Redesigning a minibinder against an enterococcal ArsC/Spx/MgsR family protein

The starting design is a helical minibinder of 92 residues that lays its first two helices against a mostly helical patch of its target, an ArsC/Spx/MgsR family protein from an unclassified Enterococcus. All structures and binding outcomes here come from computation, not measurement.

Target sequence: MLTVYSSQNCTSSIKTKRWLEKNNVDFIEKSIAPQSMKSKDIKLLLRMIEDGPSELLNIYYKNIYCEFINHLNINELKFFLNDKPYVIQTPILVDEFRIVTGYNEFELLRFLPKRIERFDLASI

Starting design: MLDLEILRKILKLSDTLDEPDAPFVLSIFIKARKAAKVDKEEAEEIIEKIREKVEELAKENPDNAEQLEELYKLIVSHIREKVKKREEEEKN

Backbone model:
Amino acid sequence: MLTVYSSQNCTSSIKTKRWLEKNNVDFIEKSIAPQSMKSKDIKLLLRMIEDGPSELLNIYYKNIYCEFINHLNINELKFFLNDKPYVIQTPILVDEFRIVTGYNEFELLRFLPKRIERFDLASI
Amino acid sequence: MLDLEILRKILKLSDTLDEPDAPFVLSIFIKARKAAKVDKEEAEEIIEKIREKVEELAKENPDNAEQLEELYKLIVSHIREKVKKREEEEKN
């Protein structure tokens, strides 16, 4: 099941949700705001990222926080992201297979079902 | 916990500083964590390096000098407490 972490007044979050709805992709939405992230959210994101928590950072904050955030333990990361939710690049899309940050139509195609394998059988 | 109190103070100080000083304050937290996990001799070497950074930051940022000194005292106390506790556990 796809989860979309979004923030208020984020154009990229709005575009992403609109794209998913237009393409009939089901998702659960979770809002990113001060103190909104639970331990289970942090654990899920850490499981899916490859190069460390700095992958979650907005480009404007990478210079300040990139080295620092990658050294935080899970409790410290939870505290940091809940204290400064605005450093997070939204939206964050995560399912069982992958994580994507920001609005990226090329990456969004990965969340479509494999229509060809199922519909080719039906159309024959 | 004392780790989160130190983190809170580090983040508050970094918010008042410009580049390149903000990342330097954040780097103090990383050094403090390392110092809390190594032996006493290595921990004291890292504490000395933290002192040097704090003194440099305070000189460059006089309005933050009191907060930096308070942060340093908290960090040193935390490191020495962790090192002492670990040494006591190893004796038993």

From helix 1, binder L4, L7, R8 and L11 gather around target F79, with L7 and L11 also reaching target F68. From helix 2, binder L26 and F29 meet that same F68, while I30 rests against target E67 and H71. Charges border this oily center: binder D15 pairs with target K84, and binder R33 with target E76. Each round changes the best design so far, called the reference, and is judged against it.

Round 1 makes R8Q and F29L. In the starting design, R8 leans on target F79, and F29 touches target F68, L72 and E76. The pair seems unfavorable to predicted binding and is dropped. Q8 still meets target F79, but L29 keeps only target F68. The shorter reach of leucine is a likely cause, although the two changes are not separated.

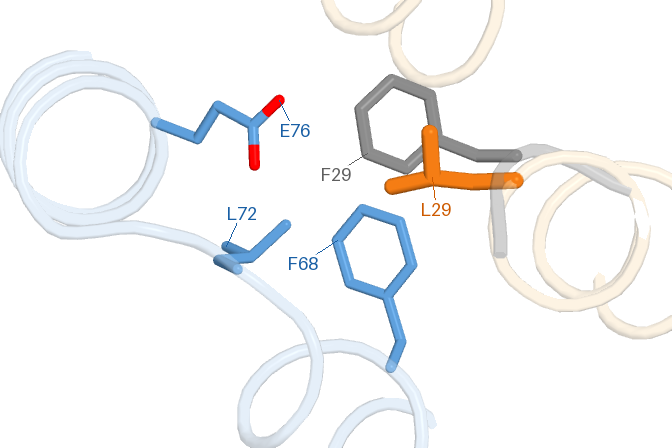
F29L beside target F68, L72 and E76, with the old side chain in gray, the new one in orange and target residues in blue. In every panel, a dashed line is a polar contact in that particular model; the text counts only contacts that most of the models share.

Round 2 combines L4M and S14V in helix 1. L4 lies against target E76 and F79, and S14 grazes target Y65. The variant is predicted to be a better binder and becomes the reference. M4 keeps the same partners, and V14 brushes target Y65 and K84. Elsewhere, binder F29 loses target E76, and binder D15 nears the like charge of target D83. These contacts do not readily explain the gain.

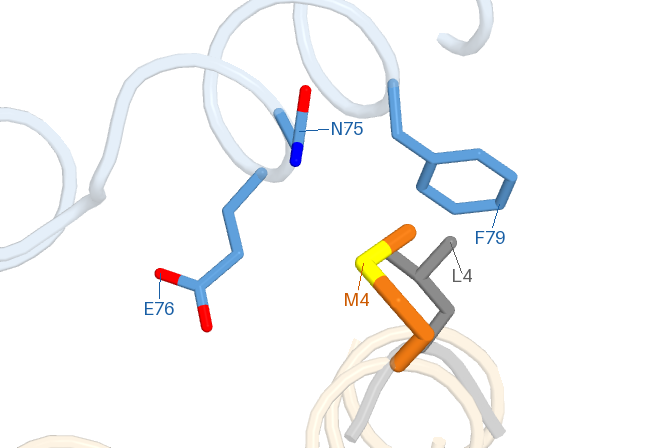
L4M with target N75, E76 and F79.

Round 3 tries F24K, at a helix 2 position with no lasting target contact. The variant performs on par with the reference in the prediction and is not kept. The lysine finds no steady partner either, which probably explains why such different side chains serve equally. A hydrogen bond appears between binder E19 and target Y60, without evident benefit.

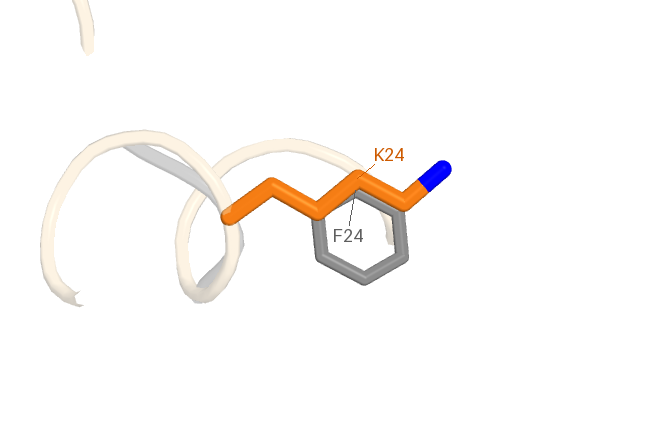
F24K, with no target residue near enough to draw.

Round 4 makes one change, L7V, where the leucine sits among target F68, E76 and F79. The computed outcome is a steep decline, and the reference stands. The variant cannot be placed reliably on the target. Valine is shorter and less suited to a helix, so it may fail to fill the space between the two target rings.

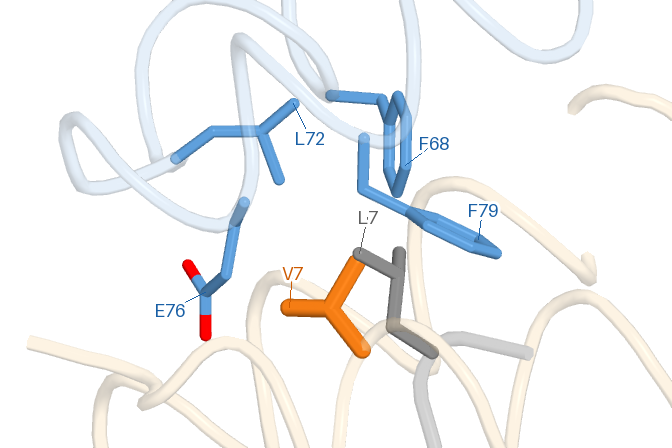
L7V laid onto the earlier design's pose, with target F68, L72, E76 and F79.

Round 5 brings P23G and L26Y into helix 2. P23 has no steady partner, whereas L26 nestles against target I64, Y65 and F68. Once both are introduced, the modelled interaction weakens greatly, and they are discarded. No dependable binding arrangement emerges. Tyrosine may crowd a site that fits leucine, and glycine may loosen the helix.

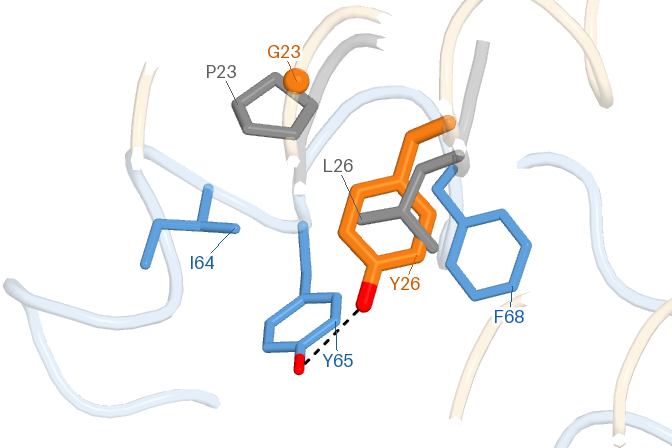
L26Y and P23G near target I64, Y65 and F68.

Round 6 tests R33K. The arginine donates a hydrogen bond to the backbone of target H71 and forms a salt bridge with target E76. Placed in the reference, lysine appears favorable to predicted binding, and it is carried forward with M4 and V14. K33 makes both of the same interactions, and binder L11 gains contact with target D83. Perhaps the slimmer charged group fits this edge more easily.

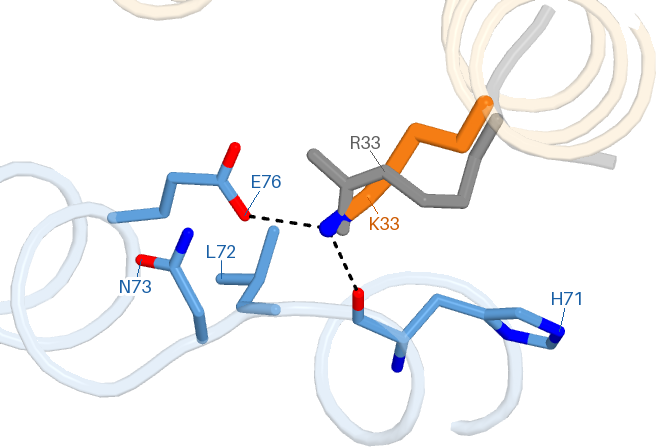
R33K with target H71, L72, N73 and E76.

Round 7 pairs M4I with L7A. Both old residues touch target E76 and F79, and L7 also meets target F68. The variant is expected to be a far worse binder than the reference and is set aside. Its position on the target is uncertain. Since shortening L7 alone is so costly in round 4, alanine is the likelier culprit, though I4 may contribute.

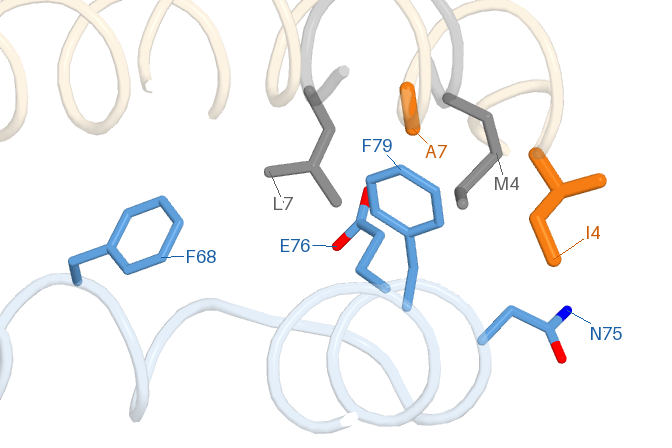
M4I and L7A laid onto the earlier design's pose, with target F68, N75, E76 and F79.

Round 8 makes L11S and A22K. L11 contacts target F68, F79, F80, D83 and K84, while A22 only skims target I64. In the prediction, the variant performs about as well as the reference, which stays. S11 hydrogen bonds to target D83 and K84, with a backbone hydrogen bond to the latter as well, and K22 lies against target I64. These new interactions may make up for the lost contact with the aromatic rings.

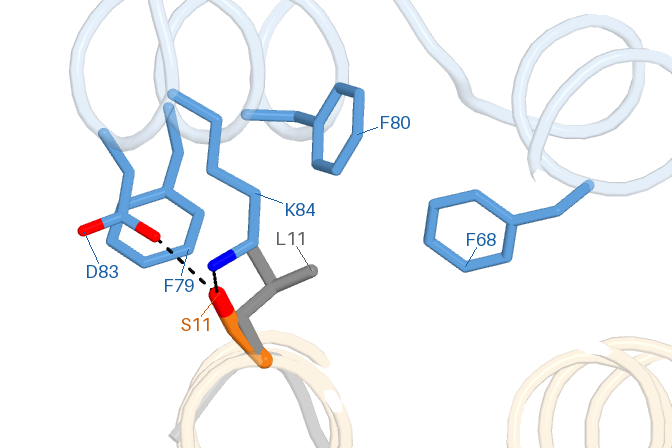
L11S with target F68, F79, F80, D83 and K84.

Round 9 introduces D3Q and E90A. D3 sits near the matching negative charge of target E76, and E90, in helix 4, has no stable contact with the target. The predicted outcome is essentially no change, so the pair is not adopted. Q3 touches target E76 and hydrogen bonds to it, while A90 stays uninvolved. Replacing a repulsion with a hydrogen bond looks attractive, but competition from water may limit its worth.

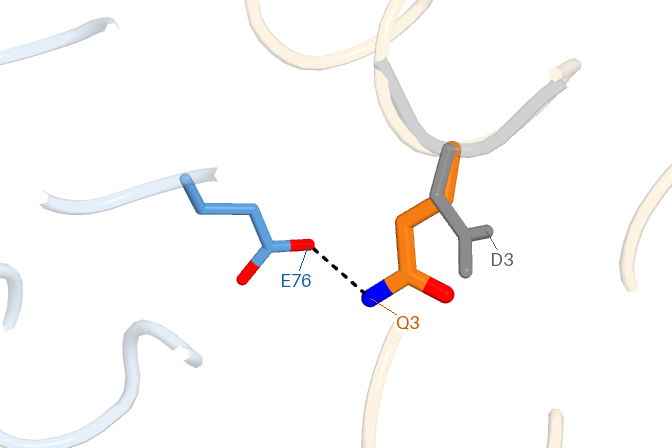
D3Q beside target E76.

Round 10 applies L7H and L11F. Both leucines touch target F68 and F79, with L7 also reaching target E76 and L11 target F80, D83 and K84. With these changes in place, the computed interaction weakens sharply, and neither is retained. There is no trustworthy pose to inspect. A polar ring at position 7 and a bulkier one at 11 plausibly disrupt the close fit around the target's phenylalanines.

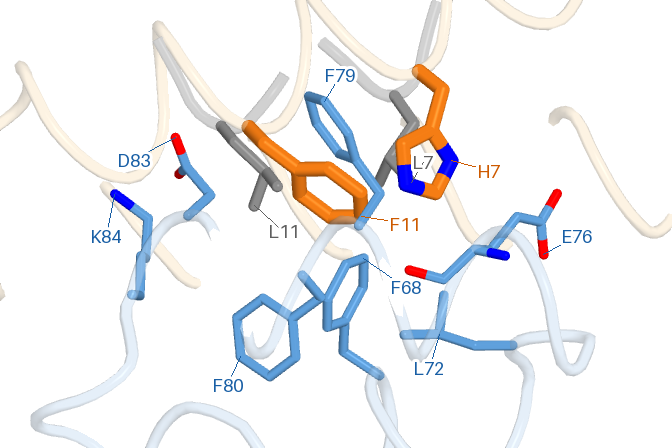
L11F and L7H laid onto the earlier design's pose, with target residues including F68, E76, F79 and F80.

Round 11 combines D3Q with P23I. D3 is still near target E76, and P23 holds no regular contact. Together they seem favorable to predicted binding, and both enter the reference. Q3 hydrogen bonds to target E76, I23 settles against target I64, and binder E19 gains a hydrogen bond to target N63. Because D3Q brings no gain alongside E90A, the new hydrophobic contact from I23 is the more likely source, though P23I is not tested alone.

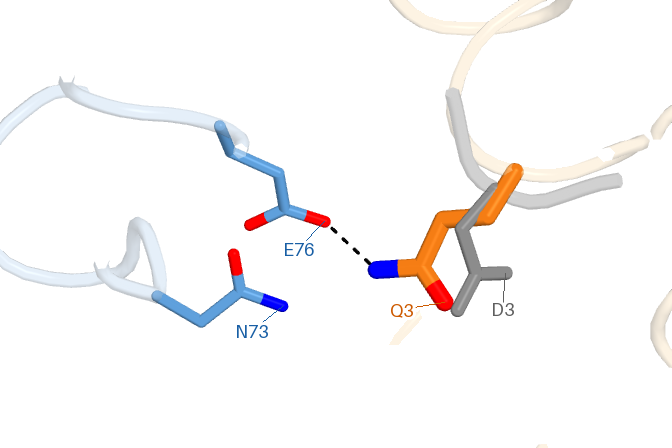
D3Q with target N73 and E76.

Round 12 tries F29Y. In the current reference, F29 touches target F68, L72 and E76. The variant is modelled to be about as good a binder, and phenylalanine stays. Y29 keeps target F68 and E76 and adds a hydrogen bond to the glutamate, but it gives up target L72, and binder M4 loses target E76. The gains and losses may simply cancel.

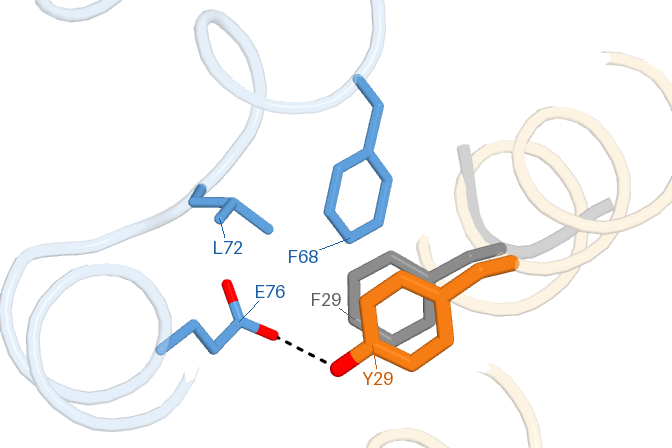
F29Y with target F68, L72 and E76.

Round 13 makes V14F and I23F, where V14 now rests on target Y65 and I23 on target I64. The variant is predicted to perform far worse than the reference and is dropped. Both new rings reach target I64, and F14 also meets target Y65. However, binder L11 loses its backbone hydrogen bond to target K84, and binder E19 loses target N63 and I64. The added bulk may push neighboring parts of the interface apart.

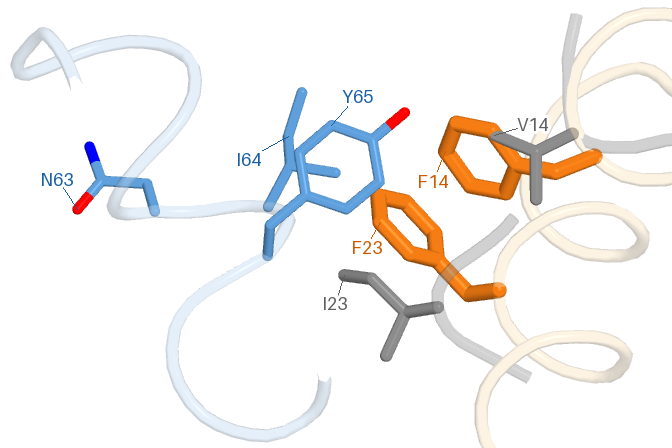
V14F and I23F with target N63, I64 and Y65.

Round 14 introduces R8F and L26Y. R8 lies along target F79, and L26 against target I64, Y65 and F68. The result is a large decline in computed binding, so the reference holds. Both replacements keep those partners, and Y26 adds a hydrogen bond to target Y65. Yet binder V14 loses target Y65, binder F29 loses target E76, and the backbone bond from binder L11 to target K84 disappears. Crowding by tyrosine would fit both this round and round 5, although each includes a second change.

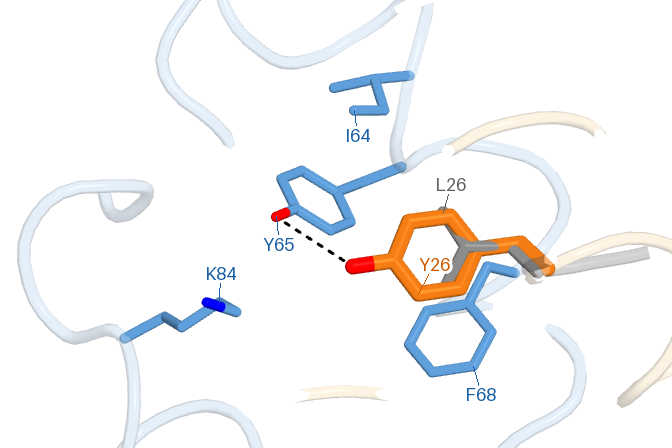
L26Y with target I64, Y65, F68 and K84.

Round 15 joins L11M to F29K. L11 touches target F68, F79, F80 and K84, and F29 touches target F68, L72 and E76. Once the two are in, the predicted interaction weakens severely, and they are discarded. K29 keeps target L72 and forms a salt bridge with target E76, and M11 adds target D83, but neither reaches target F68. The binder shifts, its E19 and I23 losing their hold around target N63 and I64. An extra charge pair apparently cannot repay the loss of so much hydrophobic contact.

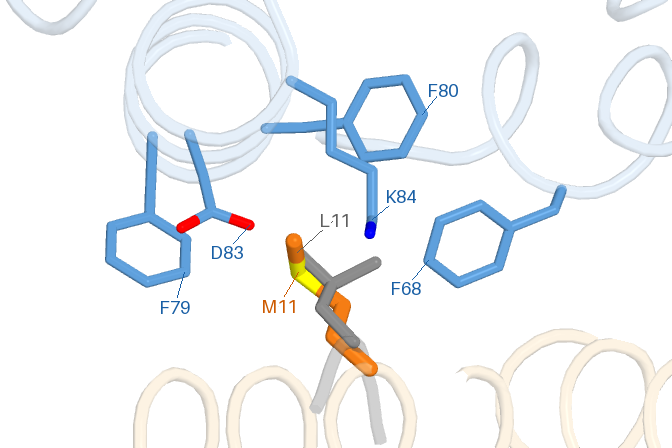
L11M with target F68, F79, F80, D83 and K84.

Round 16 tests L11D and E19L. L11 lies against the target's phenylalanines and bonds through its backbone to target K84, while E19 hydrogen bonds to target N63 and touches target I64. The combination appears highly unfavorable to modelled binding and is left behind. No reliable placement is found. Aspartate would put a negative charge beside the rings and target D83, and leucine cannot make the side-chain hydrogen bonds of glutamate, so either could be responsible.

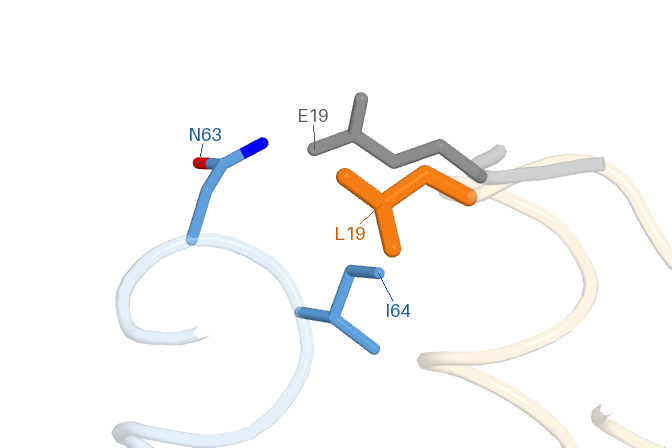
E19L laid onto the earlier design's pose, with target N63 and I64.

Round 17 takes A22K alone, at an alanine that just grazes target I64. The variant is predicted to bind about as well as the reference and is not kept. K22 makes fuller contact with that isoleucine, to no clear advantage. This suggests that the serine in round 8 is tolerated in its own right, although the reference has changed since then.

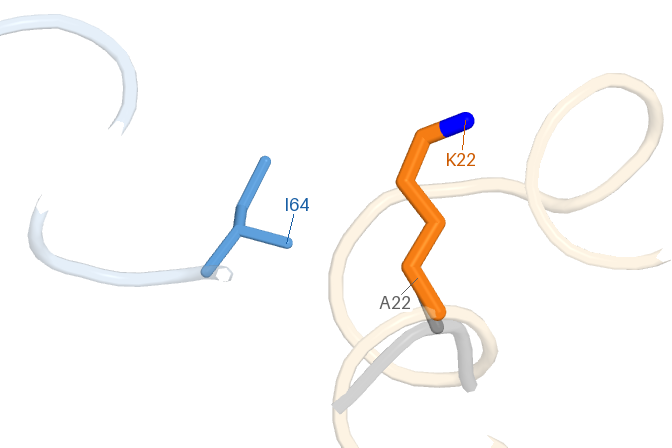
A22K beside target I64.

Round 18 pairs F29Y with Q67A. F29 meets target F68, L72 and E76, while binder Q67, in helix 4, has no persistent target contact. Computed performance is level with the reference, which remains in place. Y29 again trades target L72 for a hydrogen bond to target E76, and A67 stays out of the interface. Either aromatic ring seems to serve at position 29.

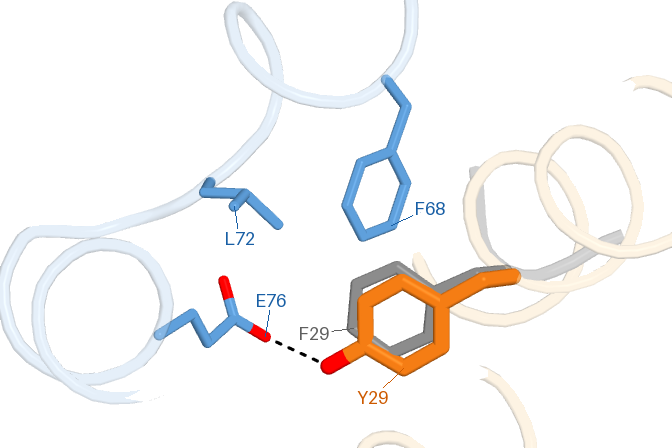
F29Y among target F68, L72 and E76.

Round 19 makes L11I and K33R. L11 contacts target F68, F79, F80 and K84, and K33 engages the backbone of target H71 and the charge of target E76. The predicted outcome is a decline, and the reference is unchanged. R33 preserves both polar interactions, but I11 loses target F68 and the backbone bond to target K84, and binder F29 loses target E76. Undoing the gain of round 6 probably contributes, and the branched isoleucine may add to the cost.

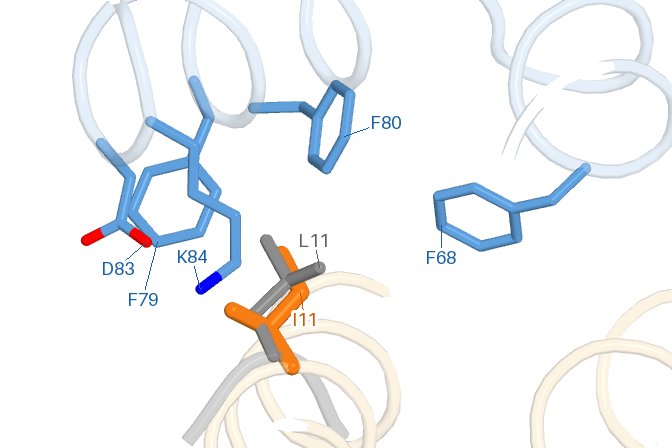
L11I with target F68, F79, F80, D83 and K84.

The best design overall is the reference established in round 11, carrying D3Q, L4M, S14V, P23I and R33K. It is predicted to bind far better than the start, and its interface is modelled with confidence.

Final design: MLQMEILRKILKLVDTLDEPDAIFVLSIFIKAKKAAKVDKEEAEEIIEKIREKVEELAKENPDNAEQLEELYKLIVSHIREKVKKREEEEKN

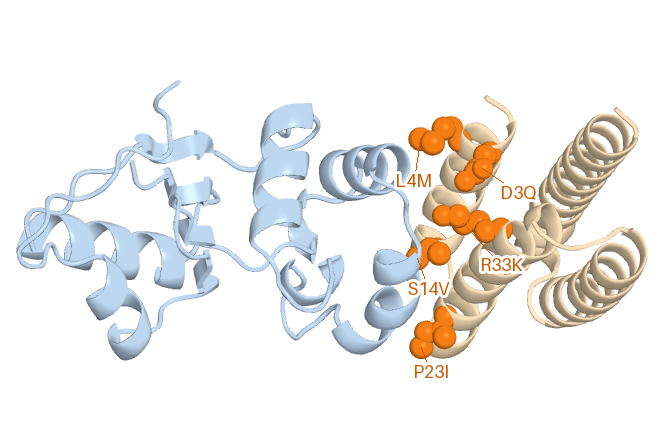
The whole final complex, with the target in pale blue, the binder in pale orange and side chains that differ from the start as orange spheres.

The predictions favor a binder that covers target F68 and F79 with closely fitting hydrophobic side chains: leucine at binder positions 7 and 26, and phenylalanine or tyrosine at 29. Leucine also suits position 11, although a serine that hydrogen bonds to target D83 and K84 appears tolerable. Around this center, the favored design has moderately sized nonpolar residues, M4 on target F79, V14 on target Y65 and I23 on target I64, each gained as part of a pair. At the polar rim, lysine is preferred to arginine at 33, joining binder Q3 at target E76, while binder D15 pairs with target K84 and binder E19 bonds to target N63.

The clearest thing to avoid is shortening binder L7. With less certainty, since the changes come in pairs, the predictions also disfavor histidine at 7, tyrosine at 26, leucine or lysine at 29, phenylalanines at 14 and 23 together, and aspartate, phenylalanine, methionine or isoleucine at 11. They favor keeping the snug hydrophobic fit over adding a hydrogen bond or salt bridge that disturbs it.